Student: The target is a DUF7706 family protein from Undibacterium, possibly one domain of it: MKTWGCSEMRTVKITSYMNADQAEALAQFFKRIGFSEFKQLAVSIDEAYLMQEGALKVADGLADNGFAPR

The starting design is a 91-residue minibinder: SNPPAEAKKVKIYFLKNNARSIKDELEKAESMSASDLESLIRVGRSFLSTIENADFDEDEDDPDLDELKKTAKELANALIKASAILAKKKS

Modelled complex:
């Protein structure tokens, strides 16, 4: 079951600037990456899911700014 | 007003691809340790909830959204099967 970390409600705001080509390439990256890639990089399945959740937030930001994968 | 239709598809594709990836990992349940399988089931249930809480415009017919819904159902079924396998490993 969920532990203490999820219930703390601590949030972080990240602001970054990149050009449109970079944003488009990153959107393609998020289209291609899957849980198995996160699992390969993470030390645990729970960490892989945290990576996935964080990636989803960035992908949402790209979508909100009109960058869609092909 | 809505963002461009293409922008919505980033989220649909991300959710679909990852739901399928988790489903594929769950299909290896028999060869997983009970601890890893328990974590994967927890992750899969949390991700299914994420899909269900996503706010998509359902007034439009969208084959990609239909595919996401189908994949989410497949993930739900895989979670049921994996849970039975976990119970067997713990008995």
């Amino acid at each position: 079951m969920k532990t203490w970390g999820c219930s703390e409600m601590r949030t972080v705001k990240i602001t970054s600037y990149m050009n449109a080509d970079q944003a488009e390439a990153l959107a393609q990256f998020f289209k291609r990456i899957g849980f198995s890639e996160f699992k390969q990089l993470a030390v645990s399945i729970d960490e892989a899911y945290l990576m996935q959740e964080g990636a989803l937030k960035v992908a949402d930001g790209l979508a909100d700014n009109g960058f869609a994968p092909r | 007003s809505n963002p461009p239709a293409e922008a919505k598809k980033v989220k649909i594709y991300f959710l679909k691809n990852n739901a399928r990836s988790i489903k594929d990992e769950l299909e290896k349940a028999e060869s997983m340790s009970a601890s890893d399988l328990e974590s994967l089931i927890r992750v899969g249930r949390s991700f299914l909830s994420t899909i269900e809480n996503a706010d998509f415009d359902e007034d439009e017919d969208d084959p990609d959204l239909d595919e996401l819904k189908k994949t989410a159902k497949e993930l739900a079924n895989a979670l049921i099967k994996a849970s039975a396998i976990l119970a067997k490993k713990k008995s």

Where do they meet?

Tutor: The binder's first two helices lie across a largely helical surface. The target offers nonpolar F30, F35, I45 and L56, alongside Y49, Q52 and charged K39, D46 and D60. All structures and outcomes here are computed predictions, not measurements.

Student: Is the binder change E25→R predicted to be neutral for binding?

Tutor: No, detrimental, and no reliable pose emerges. E25, on the first helix, forms a salt bridge with target K39. Arginine would put like charges together.

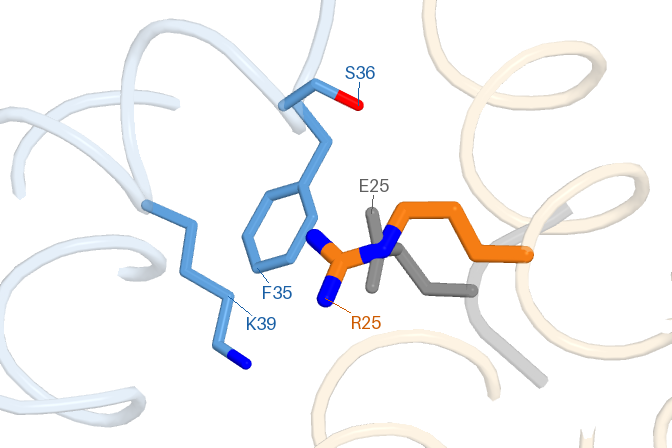
E25→R near target F35, S36 and K39, with the old side chain gray, the new one orange and target residues blue. Only one of the repeated predictions is pictured each time, with dashes for its possible hydrogen bonds; the text counts only contacts that most of the models share.

Student: Does V10→I + S21→G + E25→R + R42→L raise, lower or preserve predicted binding?

Tutor: It lowers it, leaving the placement uncertain. Besides repeating the charge reversal, it removes binder R42's salt bridge to target D46 and the serine that hydrogen-bonds to the target backbone. No single change can be blamed.

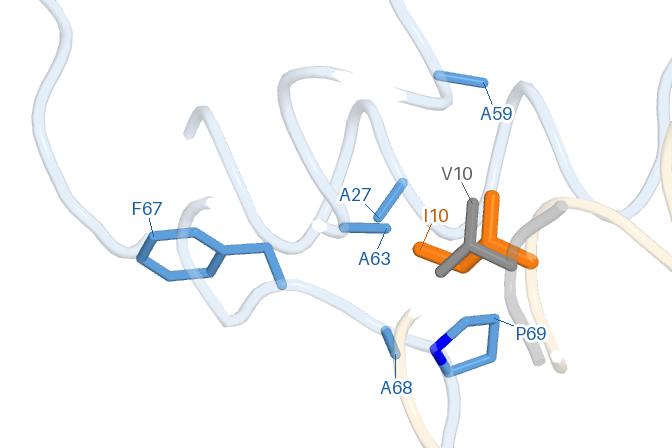
V10→I near target A59, A68 and P69.

Student: What consequence does I22→H have?

Tutor: Predicted binding becomes much stronger. This first-helix position still rests against target F35, and histidine adds a hydrogen bond to target Q52, which may explain the gain. This becomes the working design.

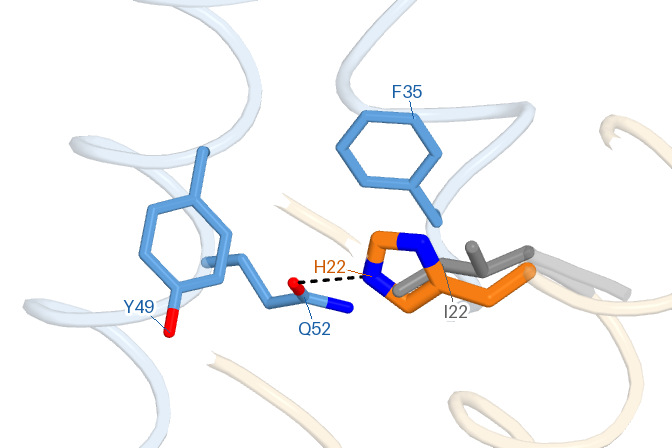
I22→H near target F35, Y49 and Q52.

Student: After V43→G, does the binder hold on more or less avidly?

Tutor: Far less, the model suggests, with no dependable pose. Valine on the second helix lies against target I45 and Y49. Glycine gives up that packing, which this version of the binder may need.

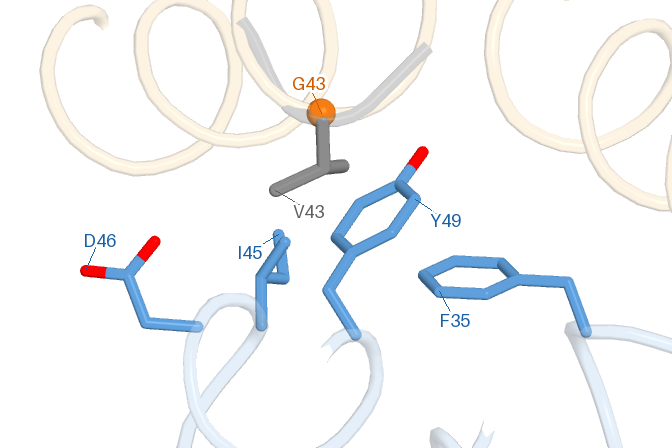
V43→G near target I45 and Y49.

Student: True or false: F14→Y + M32→Q binds less tightly than the working design.

Tutor: False; it is predicted to bind more tightly, and both changes stay. The first-helix ring remains among target F30, A55 and L56, and tyrosine adds a hydrogen bond to target Q52's backbone. Binder loop residue 32 loses a marginal touch on target I45. Their contributions can't be separated.

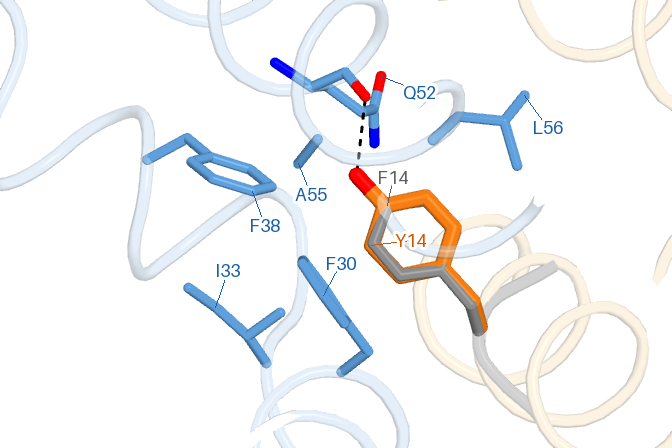
F14→Y near target F30, Q52, A55 and L56.

Student: Is Y14→F + D24→K neutral?

Tutor: No, it is predicted to be strongly detrimental. The ring loses that hydrogen bond and its contact with target I33, while neither residue at binder position 24 steadily touches the target. Those differences hardly explain so large a drop.

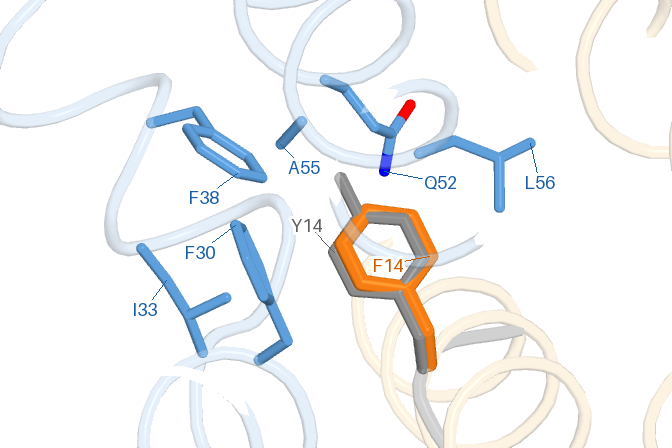
Y14→F near target F30, I33 and Q52.

Student: Which way does K11→P + H22→I + D24→K + Q32→M move binding?

Tutor: Up, in the prediction, so all four carry forward. Proline, in the loop before the first helix, trades a salt bridge with target D60 for packing against target A59, D60 and A63. Its rigidity may help. The gain comes despite binder position 22 losing its hydrogen bond, and belongs to the whole set.

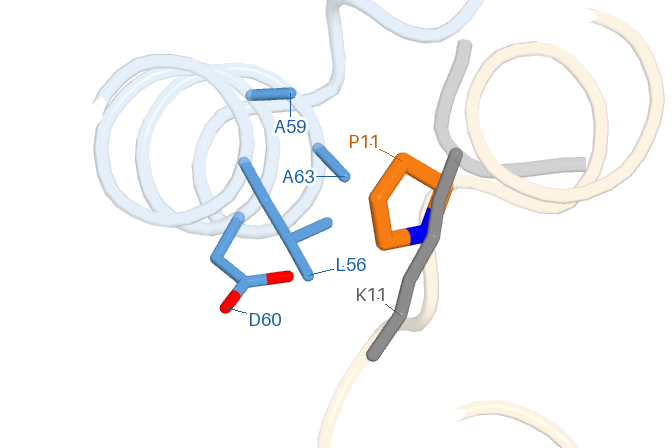
K11→P near target A59, D60 and A63.

Student: What follows from P11→Q + Y14→F + M32→W?

Tutor: Predicted binding becomes much weaker, without a trustworthy pose. The binder loses proline's rigidity and tyrosine's hydroxyl while gaining a bulky loop residue, and the cause is unresolved.

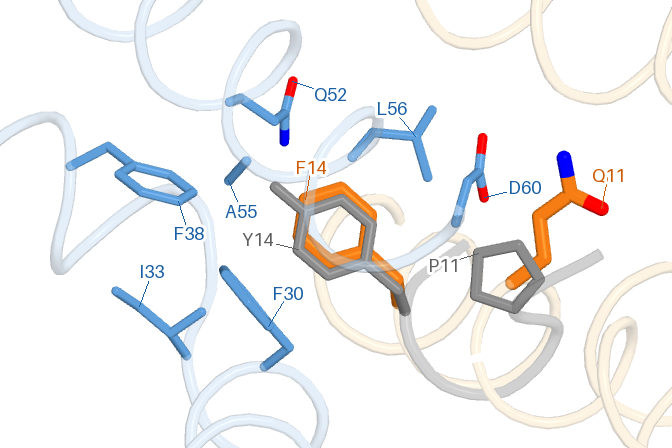
Y14→F and P11→Q near target F30, Q52, L56 and D60.

Student: Does L15→M + E25→Q bind more or less avidly?

Tutor: Less, by the prediction. Methionine still meets target L56, and glutamine keeps the contacts with target F35 and S36. Losing the negative charge near target K39 could matter, though the contacts show little difference.

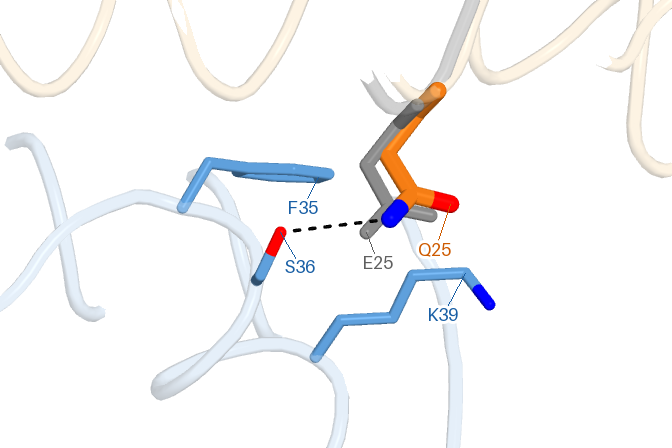
E25→Q near target F35, S36 and K39.

Student: True or false: Y13→W + Y14→F + L40→I + R42→Q loosens binding.

Tutor: True, greatly in the model, which finds no convincing pose. This alters both binder rings beside target F30, reshapes the leucine against target F35 and removes the charge paired with target D46. Any of these could contribute.

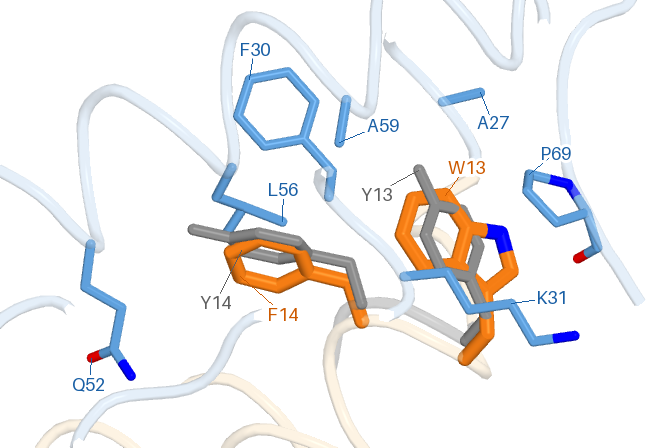
Y14→F and Y13→W near target F30, K31, L56 and P69.

Student: Is A7→G + Y14→F neutral?

Tutor: Yes, predicted binding is about the same, and the working design stands. Binder position 7 has no steady contact either way. Phenylalanine keeps all of tyrosine's packing partners, so the hydroxyl's hydrogen bond looks dispensable here.

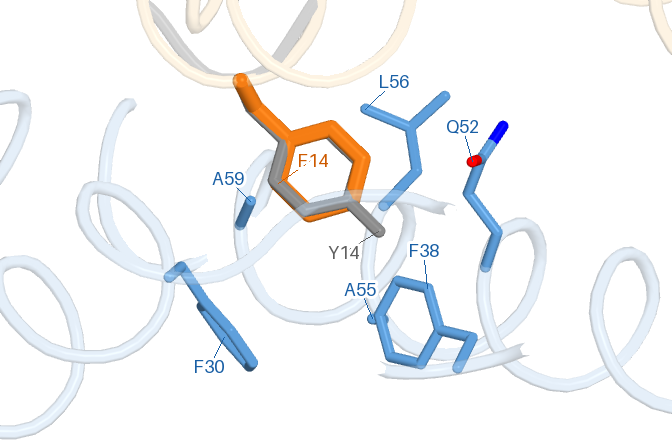
Y14→F near target F30, Q52, A55 and L56.

Student: Does N18→L + M32→L + S39→V + R42→Q raise, lower or preserve binding?

Tutor: It sharply lowers predicted binding, and the pose is uncertain. Binder N18, on the first helix, hydrogen-bonds to target F35's backbone, which leucine's side chain cannot do. The salt bridge to target D46 goes too, so the blame may be shared.

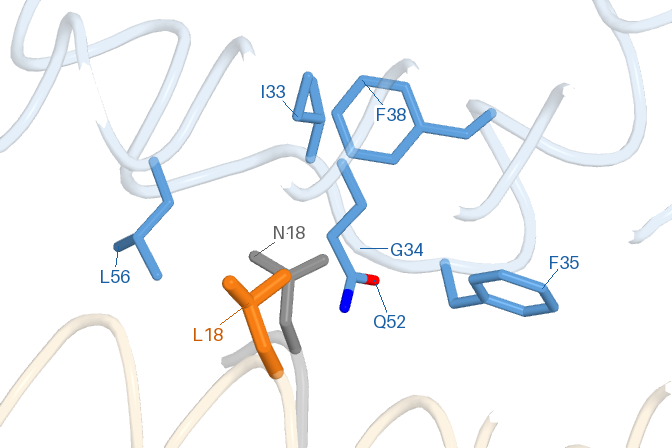
N18→L near target G34, F35 and Q52.

Student: What does P11→E + S21→T + F47→G + D64→G do?

Tutor: Modelled binding becomes far weaker, with no settled placement. Glutamate brings a like charge toward target D60, threonine may crowd the target's G34 to S36 stretch, and binder F47 no longer covers target Y49 and Q52. Each is only a candidate cause.

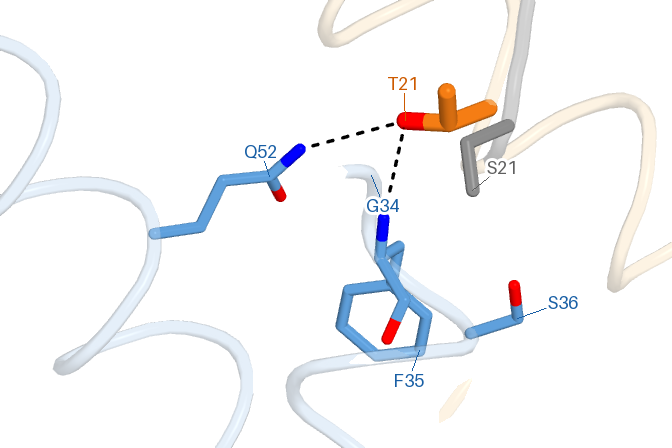
S21→T near target G34, F35 and S36.

Student: After A7→G + Y14→F + V43→G, is binding more or less avid?

Tutor: More avid, the prediction says, and all three are kept. The first two were neutral together, which points to V43→G, although it hurt an earlier design. Glycine scarcely reaches target Y49, but binder I22 now packs there, L40 reaches target I45 and N18 hydrogen-bonds to target Q52. Removing bulk may let this version settle differently.

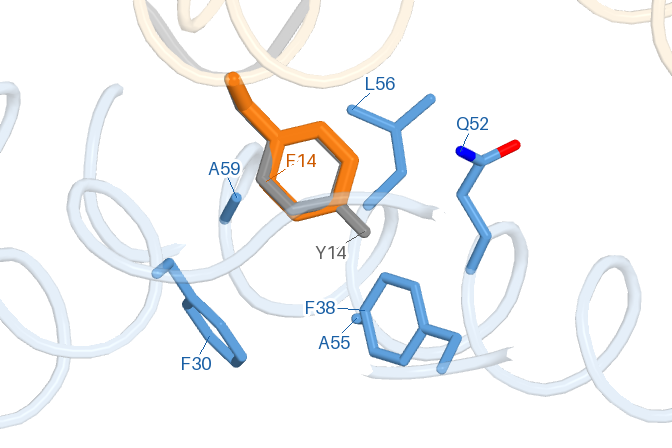
Y14→F near target F30, F38, Q52 and L56.

Student: True or false: E25→K + R42→W binds less tightly.

Tutor: True, as predicted. Lysine still touches target F35 and K39 but loses the salt bridge and the hydrogen bond to target S36. Tryptophan gives up the pairing with target D46 and finds no steady replacement.

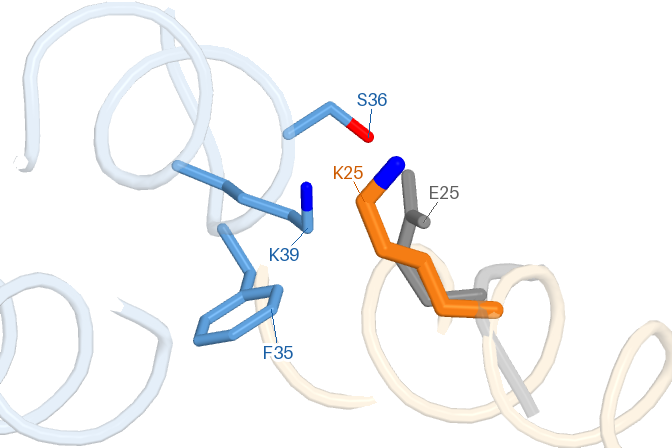
E25→K near target F35, S36 and K39.

Student: Is P11→A + N18→M + G43→F neutral?

Tutor: No, it is highly detrimental in the model. Phenylalanine packs widely, from target F35 to Q52, yet methionine loses asparagine's hydrogen bonds and binder S21 loses its bonds to target S36. The added packing apparently cannot make up for them.

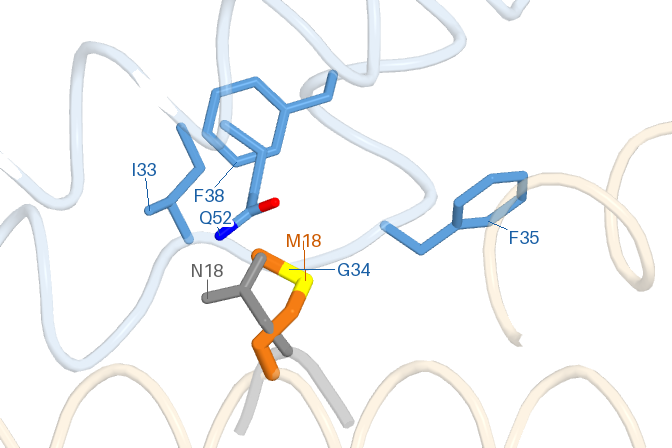
N18→M near target G34, F35, F38 and Q52.

Student: Does E25→K alone raise, lower or preserve binding?

Tutor: It lowers predicted binding. Glutamate's contacts with target F35, S36 and K39 all vanish. Together with the arginine and glutamine variants, this suggests the position prefers a negative charge.

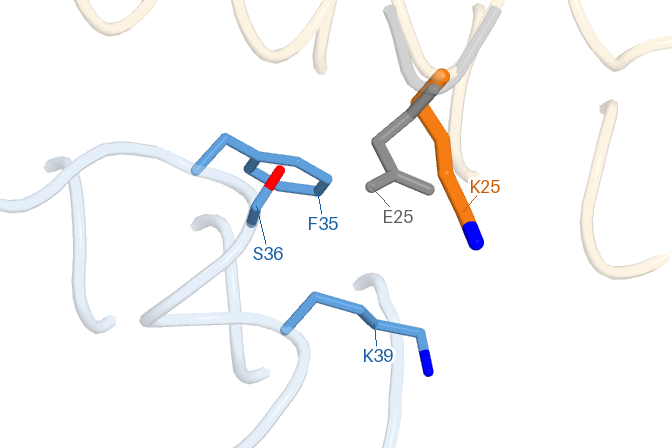
E25→K beside target F35, S36 and K39.

Student: What is the consequence of S39→Y + L40→A?

Tutor: Predicted binding becomes much weaker. On the second helix, alanine loses leucine's packing against target F35 and Y49. Tyrosine reaches target D46, perhaps displacing binder R42, whose salt bridge disappears.

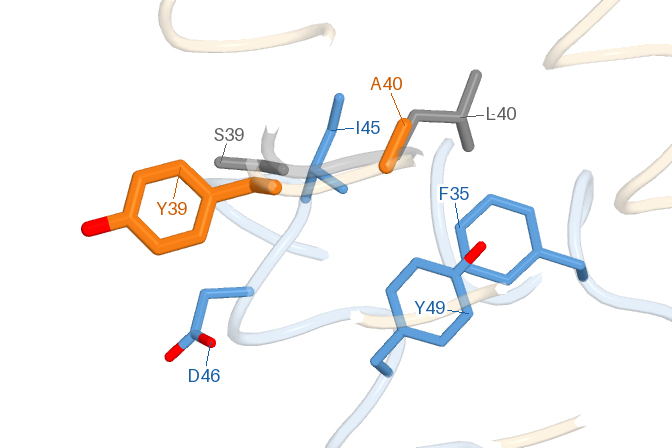
L40→A and S39→Y near target F35, I45, D46 and Y49.

Student: Does P11→L + D64→E bind more or less avidly?

Tutor: Less, according to the prediction. Leucine keeps proline's partners, but binder Y13 slips off target F30 and A68. On the binder's third helix, glutamate fails to keep aspartate's salt bridge with target R70, despite having the same charge.

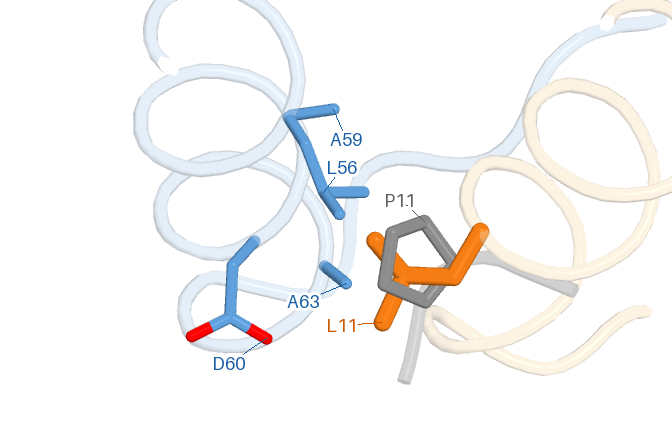
P11→L near target A59, D60 and A63.

Student: Which design comes out best overall?

Tutor: The one reached with A7→G + Y14→F + V43→G: SNPPAEGKKVPIYFLKNNARSIKKELEKAESMSASDLESLIRGGRSFLSTIENADFDEDEDDPDLDELKKTAKELANALIKASAILAKKKS

Its net changes from the start are A7→G + K11→P + D24→K + V43→G. It is predicted to bind far better, with a confidently modelled interface.

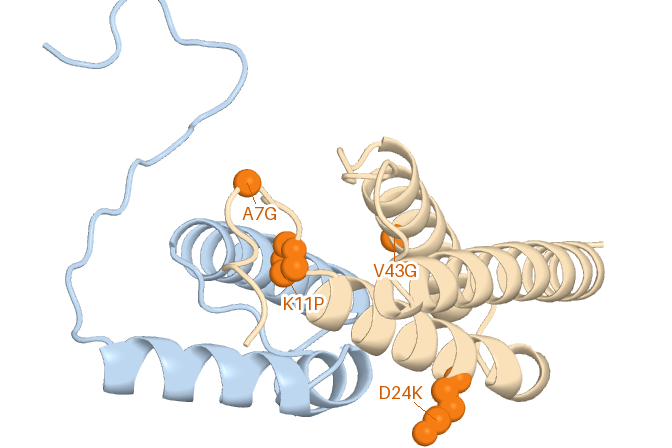
The final complex, with the target pale blue, the binder pale orange and side chains that differ from the start as orange spheres.

Student: So what does this target want from a binder?

Tutor: The predictions favor aromatic rings at binder positions 13 and 14 around target F30, with phenylalanine or tyrosine serving at 14. They favor nonpolar L15 against target L56, and I22 and L40 against target F35 and Y49, though histidine also suited position 22 earlier. Small polar N18 and S21 supply hydrogen bonds around target F35 and S36. Binder E25, R42 and D64 pair with target K39, D46 and R70, respectively. Proline at 11 and glycine at 43 suit the final design, although that glycine depends on context.

The predictions argue against a positive charge at binder position 25. With less certainty, because the changes came in groups, they also disfavor a nonpolar residue at 18, losing the arginine at 42, shrinking 40, or adding bulk at 39 or 43.